# Recognition of a bacterial DNA-repair methyltransferase by a minibinder

A glutamate on a short strand, just ahead of a proline-bearing loop, marks this site on a bacterial methylated-DNA--protein-cysteine methyltransferase. An 88-residue helical minibinder faces it. All structures and outcomes here are computed rather than measured.

Target: MKTGWLESPIGLIQLEGTASGLAKVSFVSASEGMASEIPSELEEAAKQLTEYFAGDRSHFTIALAAEGTEFQKRVWKLLTQIPFGKTVSYQSMANRLGDPKVIRAAAAANGKNPIAILIPCHRVIGSDGSLTGYAGGLERKKWLLAHENPVKQTSLF

Starting binder: MKLSRRIEELIRKLIEIAKKSKDEEAFKEVVKELVDEFFKRGLSAYQALVIVFKYLRKEISNFQSDQEKYQRFYRALVREYKRREERR

Predicted complex (target, then binder):
């Protein structure tokens, strides 16, 4: 397991993974001991995330190796199918899992997502449009949703 | 990686200009020079960001919490890198 750090417009990101897959992407506070170089195993993930933040990439081709329960992995796989620039409700996510009664469990699994952005848990919102929660904080969730909204992107230029 | 003396000088110059926040043309000019140095060394945008921002966090006491300043540096570097890569 290798660890690297990446700057983003919404803060410092910690990456964890191996040559066979990315395991963790999380927002962290800066530390004095963080390395300035990214391990070679994480370079492609760092490149693609940088392209994403620059507006040059809308989907990822990085192999993912998230750890979790079988239910969590089903939820996270479903999340990867939500397109850039789109959102779904928690209810719609539960319905797509084949059981509308699992909405609370699906929301919990969404919040336990170990790989921010590449597993796009920020694209799940309340049926009323409320953001509800995000492991990286609601300000980061707002930013990510705005970043993926084509109308707002064009108005900044 | 080891920071060259030239890159360090350009980062310090950029920090000085940013303190005034009035002279956008001088800021952009130093960003161009800084990115040119990274580009000559074969460094990618993400490598340049990590190097520069590690320096900025050390030299600007409230950098992490000053979102306006953070975004100014981030956008300037990324935009200039994109411009350089497109001219190849």
């Amino acid at each position: 397991m290798k660890t690297g750090w990446l700057e983003s417009p919404i803060g410092l990101i910690q990456l964890e993974g191996t040559a066979s897959g990315l395991a963790k992407v999380s927002f962290v506070s800066a530390s004095e001991g963080m390395a300035s170089e990214i391990p070679s195993e994480l370079e492609e993930a760092a490149k693609q995330l940088t392209e994403y933040f620059a507006g040059d990439r809308s989907h990822f081709t990085i192999a993912l190796a998230a750890e979790g329960t079988e239910f969590q992995k089903r939820v996270w796989k479903l999340l990867t199918q939500i397109p850039f620039g789109k959102t779904v409700s928690y209810q719609s996510m539960a319905n797509r899992l084949g059981d509308p009664k699992v909405i609370r469990a699906a929301a919990a699994a969404n919040g336990k997502n170990p790989i921010a952005i590449l597993i796009p848990c920020h694209r799940v919102i309340g049926s009323d449009g409320s953001l509800t929660g995000y492991a990286g904080g609601l300000e980061r969730k707002k930013w990510l949703l705005a970043h993926e909204n084509p109308v707002k992107q064009t108005s900044l230029f | 990686m080891k920071l060259s003396r030239r890159i360090e000088e350009l980062i310090r110059k950029l920090i000085e200009i940013a303190k005034k926040s009035k002279d956008e043309e001088a800021f952009k000019e130093v960003v161009k020079e800084l990115v040119d140095e990274f580009f000559k060394r074969g460094l990618s945008a993400y490598q340049a960001l990590v190097i520069v921002f590690k320096y900025l966090r050390k030299e600007i006491s409230n950098f992490q919490s000053d979102q306006e300043k953070y975004q100014r540096f981030y956008r300037a570097l990324v935009r200039e890198y994109k411009r350089r890569e497109e001219r190849r």

Initially, the binder's third helix meets target Glu7, including a salt bridge from Arg57, while its fourth helix covers target Pro9. Each candidate introduces binder mutations into the working design, the best so far, which changes only when a candidate outperforms it.

## The two helices across the strand and loop

Predicted binding with valine 50 to phenylalanine and tyrosine 74 to histidine far surpasses that of the starting design. On helix 3, Val50 touches only target Ser36, whereas phenylalanine also reaches Trp5, Glu7, Leu12 and Ala35. On helix 4, His74 keeps target Pro9, adds Thr50, Phe53 and Ala54, and hydrogen-bonds to the Thr50 backbone. The pose shifts, and both mutations carry forward with the credit undivided.

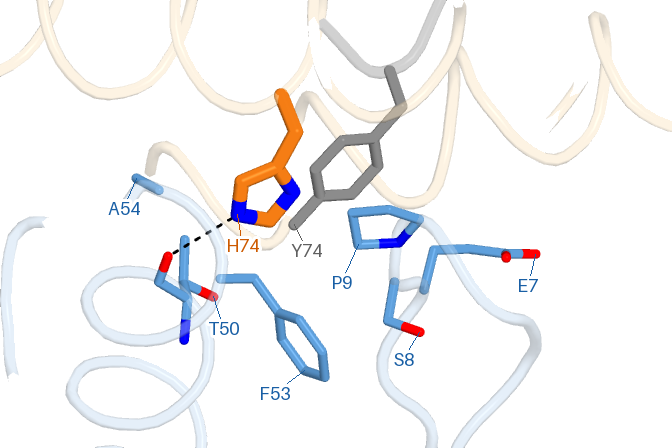
Tyrosine 74 to histidine near target Pro9, Thr50, Phe53 and Ala54, with the old side chain gray, the new one orange and target residues blue. Here and below, any dashes link polar atoms that lie close in one sampled model; a bond that most other predictions lack is treated as absent in the text.

The candidate with lysine 54 to glutamine and lysine 69 to leucine is predicted to bind better. Lys54 only grazes target Glu7, but glutamine hydrogen-bonds to the target's Ala30 backbone. Position 69 has no stable contact either way, though an indirect contribution remains possible. Both are kept.

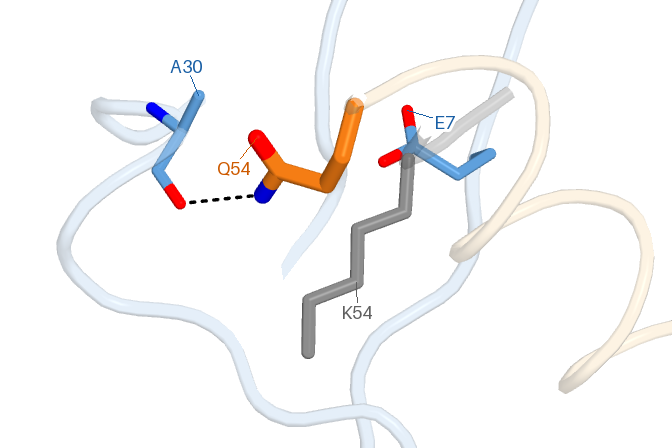
Lysine 54 to glutamine beside target Glu7 and Ala30.

With tyrosine 46 to methionine, phenylalanine 50 to leucine, phenylalanine 53 to isoleucine and histidine 74 to phenylalanine, modelled binding at the interface is far worse. No reliable pose emerges. Three rings disappear from helix 3, including that of Tyr46 against target Leu6, Ile38 and Ala46, so lost packing is a plausible cause.

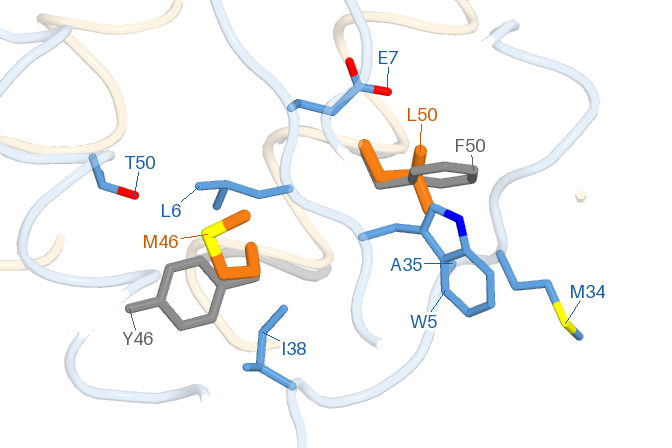
Tyrosine 46 to methionine and phenylalanine 50 to leucine, overlaid on the earlier pose near target Leu6, Glu7 and Ile38.

If phenylalanine 53 to tyrosine and tyrosine 70 to tryptophan were made, predicted binding would be severely compromised. Tyr53 adds target Ala35 to its Glu7 contact, while position 70 leaves Pro9 for Glu7 and Met34. The binder shifts and its Phe50 loses target Leu12, suggesting that the larger rings unseat it.

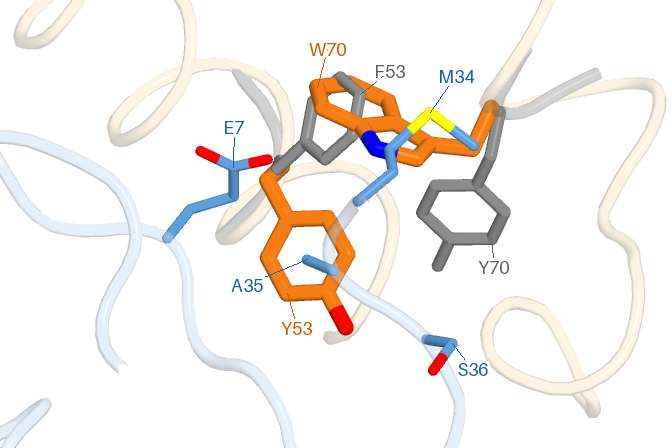
Phenylalanine 53 to tyrosine and tyrosine 70 to tryptophan near target Glu7, Met34 and Ala35, with the old binder overlaid on the new pose.

In the presence of tyrosine 46 to proline and leucine 49 to tyrosine, predicted binding appears greatly diminished. The binder cannot be placed with confidence. Proline removes the ring against target Ile38 and may distort helix 3, while tyrosine could crowd target Glu7, where Leu49 rests.

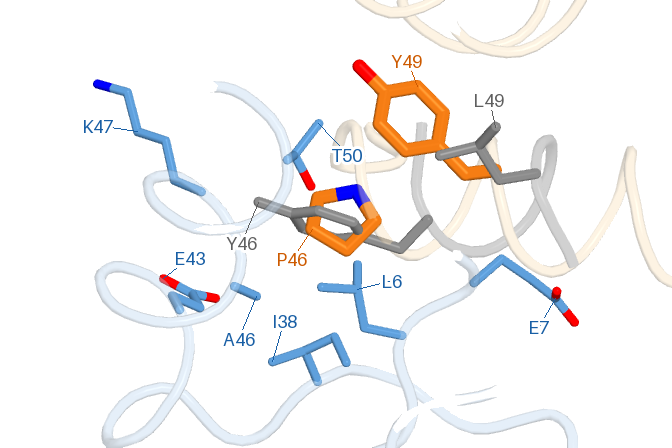
Tyrosine 46 to proline and leucine 49 to tyrosine near target Leu6, Glu7 and Ile38.

Given leucine 49 to isoleucine and glutamate 80 to valine, the binder is expected to bind much less strongly. Position 49 still touches target Glu7, and position 80 remains off the interface. Binder Phe63 loses target Ile10, but the contacts explain little. Both new residues are beta-branched, which helices often accommodate poorly.

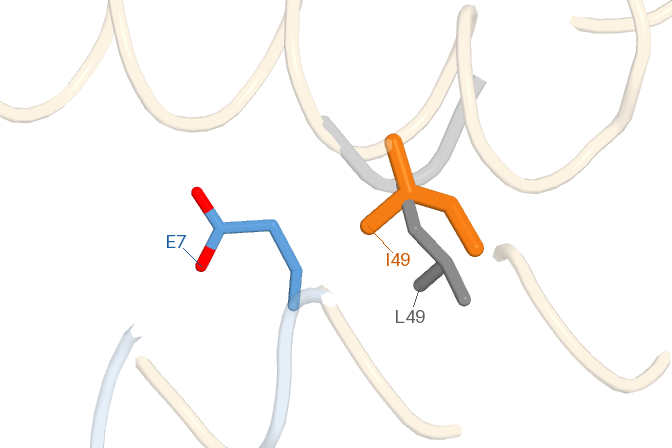
Leucine 49 to isoleucine beside target Glu7.

With tyrosine 46 to glutamine, phenylalanine 50 to isoleucine, tyrosine 70 to leucine and arginine 79 to isoleucine, predicted binding trails the working design badly. Position 46 loses target Ala46 and Lys47, and position 50 loses Glu7 and Leu12, although Leu70 retains Pro9. Arg79's salt bridge to target Asp56 and hydrogen bond to the Ala54 backbone also vanish. Any of these losses could contribute.

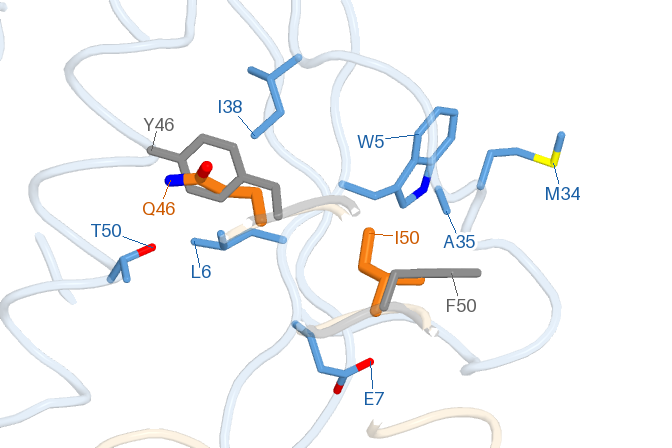
Tyrosine 46 to glutamine and phenylalanine 50 to isoleucine near target Leu6, Glu7, Met34 and Ile38.

The candidate with phenylalanine 50 to tryptophan and arginine 57 to glutamate is predicted to bind far worse. Its pose is uncertain. Tryptophan may overfill the space between target Leu12 and Ala35, and glutamate replaces the salt-bridge partner of target Glu7 with a like charge.

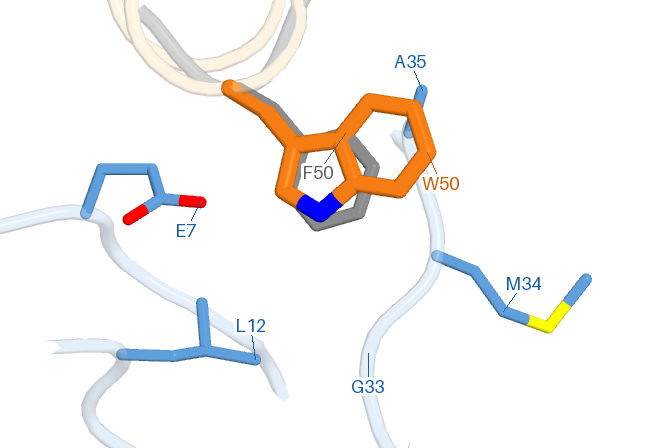
Phenylalanine 50 to tryptophan, overlaid on the earlier pose near target Glu7, Leu12 and Ala35.

## The binder's loop and neighbouring helices

With glutamine 54 to alanine and phenylalanine 63 to tryptophan, modelled binding at the interface improves. Alanine gives up the hydrogen bond to target Ala30. In the binder's loop, Phe63 touches target Ile10 and Gly11, whereas tryptophan spans Ile10, Glu139 and Arg140 and hydrogen-bonds to the Ile10 backbone. Binder Gln67 also gains a hydrogen bond to target Glu139. The indole, broad and bearing a donor, seems the likelier contributor, and both mutations carry forward.

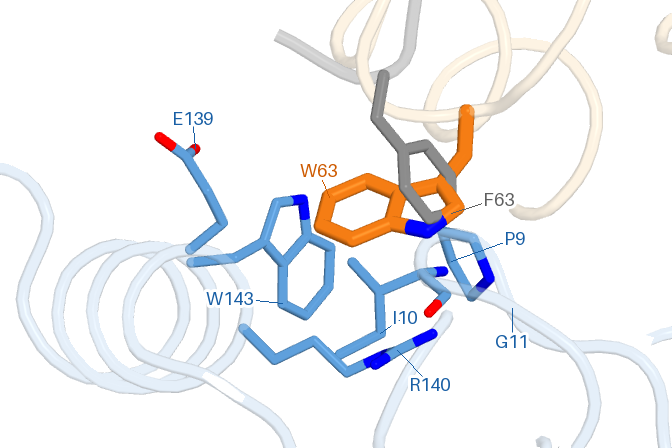
Phenylalanine 63 to tryptophan near target Ile10, Glu139 and Arg140.

If phenylalanine 50 to tyrosine and histidine 74 to glutamine were made, predicted binding would suffer greatly. Tyr50 hydrogen-bonds to the target's Met34 backbone but loses Leu6, Leu12 and Ala35. Gln74 bonds to the target's Thr50 backbone but gives up histidine's packing on Ser8 and Thr50. The new hydrogen bonds apparently cannot replace close-fitting rings.

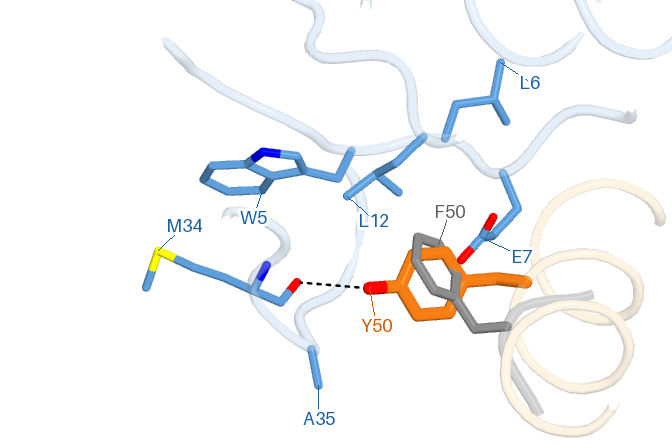
Phenylalanine 50 to tyrosine near target Trp5, Glu7, Leu12 and Met34.

In the presence of leucine 3 to valine, isoleucine 7 to leucine, phenylalanine 53 to methionine and tryptophan 63 to methionine, predicted binding appears sharply diminished. Positions 3 and 7 lie off the interface, and Met53 still touches target Glu7. Met63 holds none of tryptophan's contacts, making it the leading suspect.

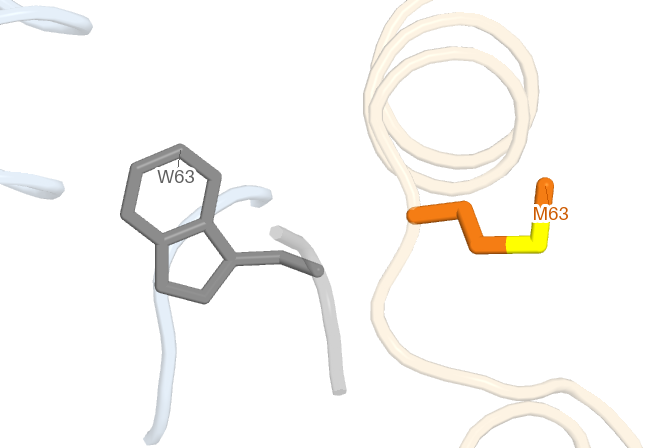
Tryptophan 63 to methionine, with the old binder overlaid on the new pose and no target residue close enough to draw.

Given glutamine 67 to threonine and tyrosine 70 to leucine, the binder is expected to bind less strongly. These helix 4 positions still touch target Trp143 and Pro9, respectively, but the hydrogen bond to Glu139 disappears. Binder Trp63 also loses target Arg140 and its bond to Ile10, suggesting that its neighbours help position it.

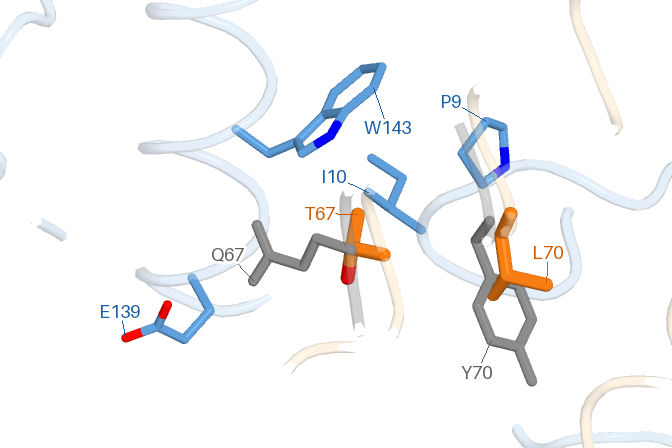
Glutamine 67 to threonine and tyrosine 70 to leucine near target Pro9, Glu139 and Trp143.

With glutamine 47 to serine, phenylalanine 50 to histidine, phenylalanine 53 to alanine and arginine 75 to asparagine, predicted binding falls far behind the working design. No dependable pose remains. Gln47's hydrogen bond to target Glu37 and the nonpolar packing around Glu7 and Leu12 are plausible casualties, while Arg75 only brushes target Ala54 beforehand.

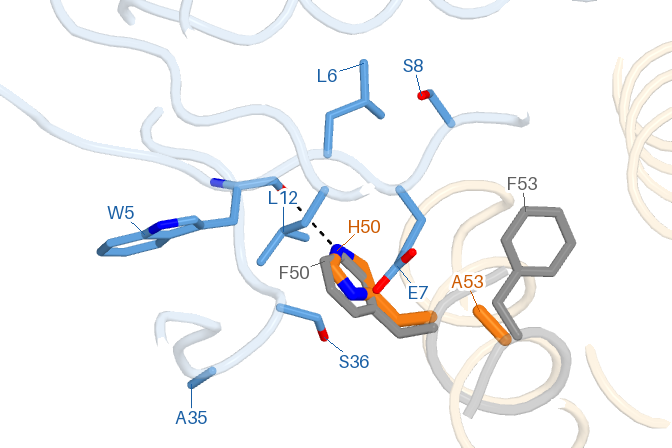
Phenylalanine 50 to histidine and phenylalanine 53 to alanine near target Glu7, Leu12 and Ala35.

## Around the glutamate and the rim

The candidate with tyrosine 46 to phenylalanine, phenylalanine 53 to methionine, alanine 54 to glutamine and glutamine 71 to threonine is predicted to bind better. Phe46 keeps target Leu6, Ile38 and Ala46, and packs against Lys47 in place of a backbone hydrogen bond. Met53 retains target Glu7, and Gln54 adds a hydrogen bond to it. Thr71 only skims target Trp143, which glutamine packs against, and binder Gln67 releases Glu139. All four carry forward, with none isolated as the cause.

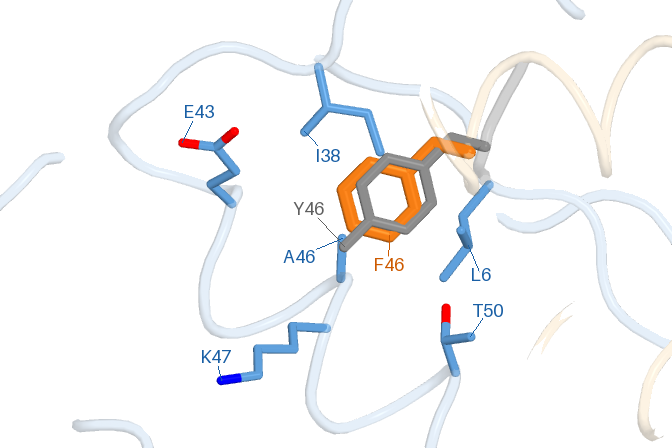
Tyrosine 46 to phenylalanine among target Leu6, Ile38, Ala46 and Lys47.

With lysine 2 to proline and serine 44 to asparagine, modelled binding at the interface is about the same. Both are loop positions without stable target contacts before or after, and neither mutation is kept.

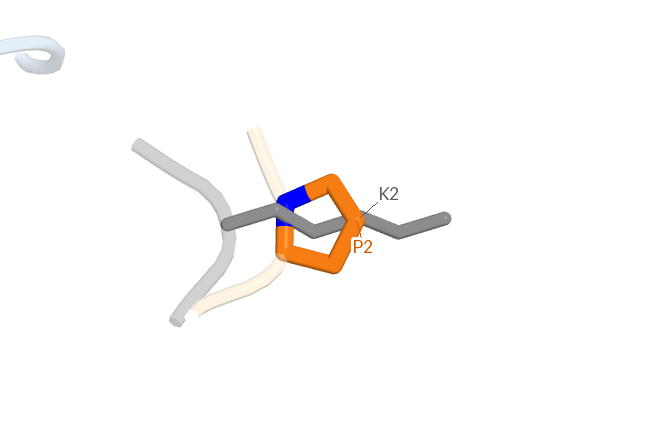
Lysine 2 to proline, with no target residue close enough to draw.

If arginine 57 to lysine and glutamine 67 to leucine were made, predicted binding would be heavily compromised. Lysine preserves the salt bridge to target Glu7 but loses Ala30. Leu67 still touches target Trp143, yet binder Trp63 loses its hydrogen bond to Ile10. Retaining the charge alone seems insufficient in this pairing.

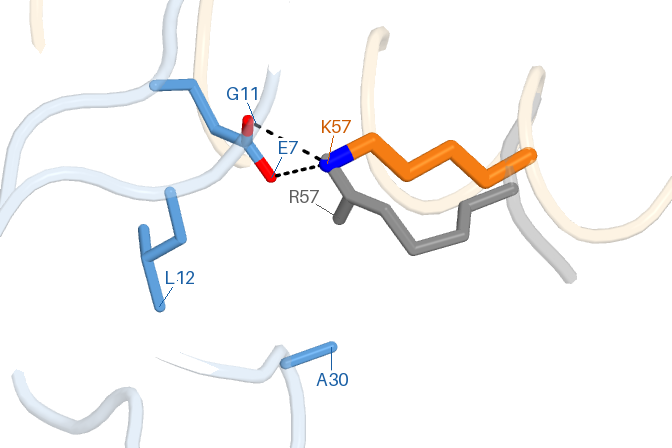
Arginine 57 to lysine near target Glu7 and Ala30.

In the presence of methionine 53 to glutamate and tyrosine 70 to methionine, predicted binding appears much weaker. The binder finds no trustworthy pose. An acid replacing the methionine against target Glu7 may be repelled, while target Pro9 loses an aromatic partner.

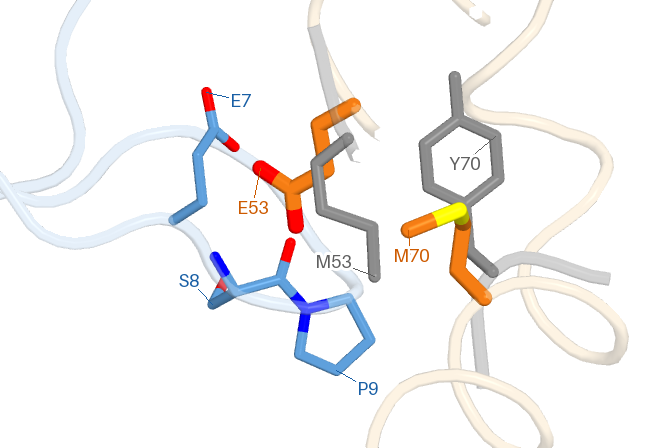
Methionine 53 to glutamate and tyrosine 70 to methionine, overlaid on the earlier pose near target Glu7, Ser8 and Pro9.

Given glutamine 54 to serine and glutamine 67 to leucine, the binder is expected to bind far less strongly. Serine scarcely reaches target Glu7, losing the hydrogen bond. Leu67 keeps target Trp143, but binder Trp63 again loses its bond to Ile10. That loss accompanies every replacement of Gln67, suggesting a supporting role, although the position is never changed alone.

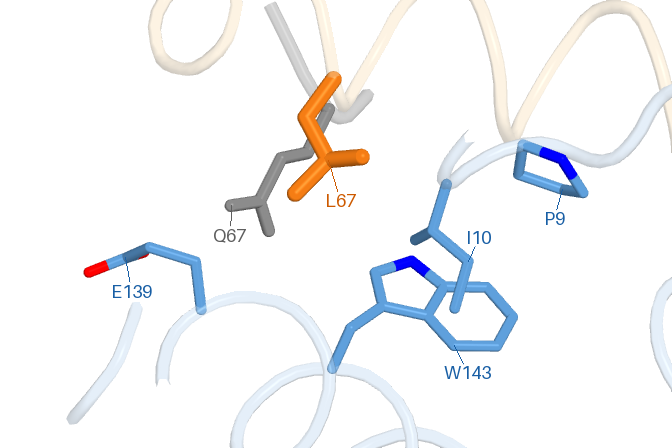
Glutamine 67 to leucine near target Ile10, Glu139 and Trp143.

## The interface as a whole

The best design overall is the working design that acquires Phe46, Met53, Gln54 and Thr71. It has a confidently modelled interface and is predicted to bind far better than the start.

Final binder: MKLSRRIEELIRKLIEIAKKSKDEEAFKEVVKELVDEFFKRGLSAFQALFIVMQYLRKEISNWQSDQELYTRFHRALVREYKRREERR

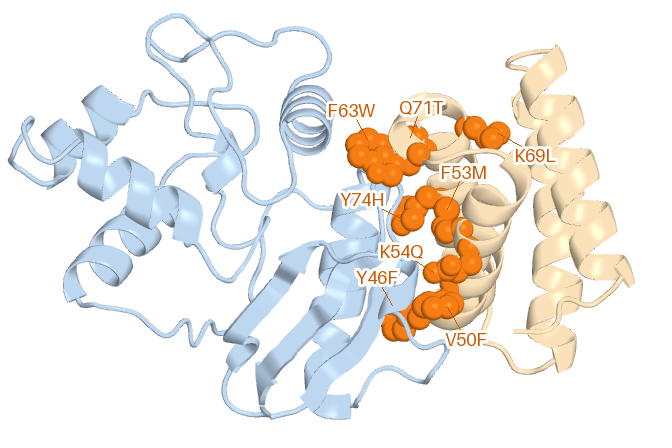
The final complex, with the target pale blue, the binder pale orange and side chains that differ from the start as orange spheres.

On binder helix 3, the predictions favor an aromatic ring at 46 against target Leu6 and Ile38, and phenylalanine at 50 between target Leu12 and Ala35. Target Glu7 suits arginine at 57, phenylalanine or methionine at 53, and glutamine at 54, though alanine there is tolerated.

In the binder's loop, they favor tryptophan at 63 against target Ile10, Glu139 and Arg140. On helix 4, they favor Gln67 beside target Trp143, Tyr70 over Pro9, His74 between Pro9 and Thr50, and Arg79 paired with Asp56.

They disfavor acids near target Glu7, proline within helix 3, loss of the rings at 46, 63 and 70, and any tested replacement of Phe50. Because the mutations come in groups, these preferences remain inferences.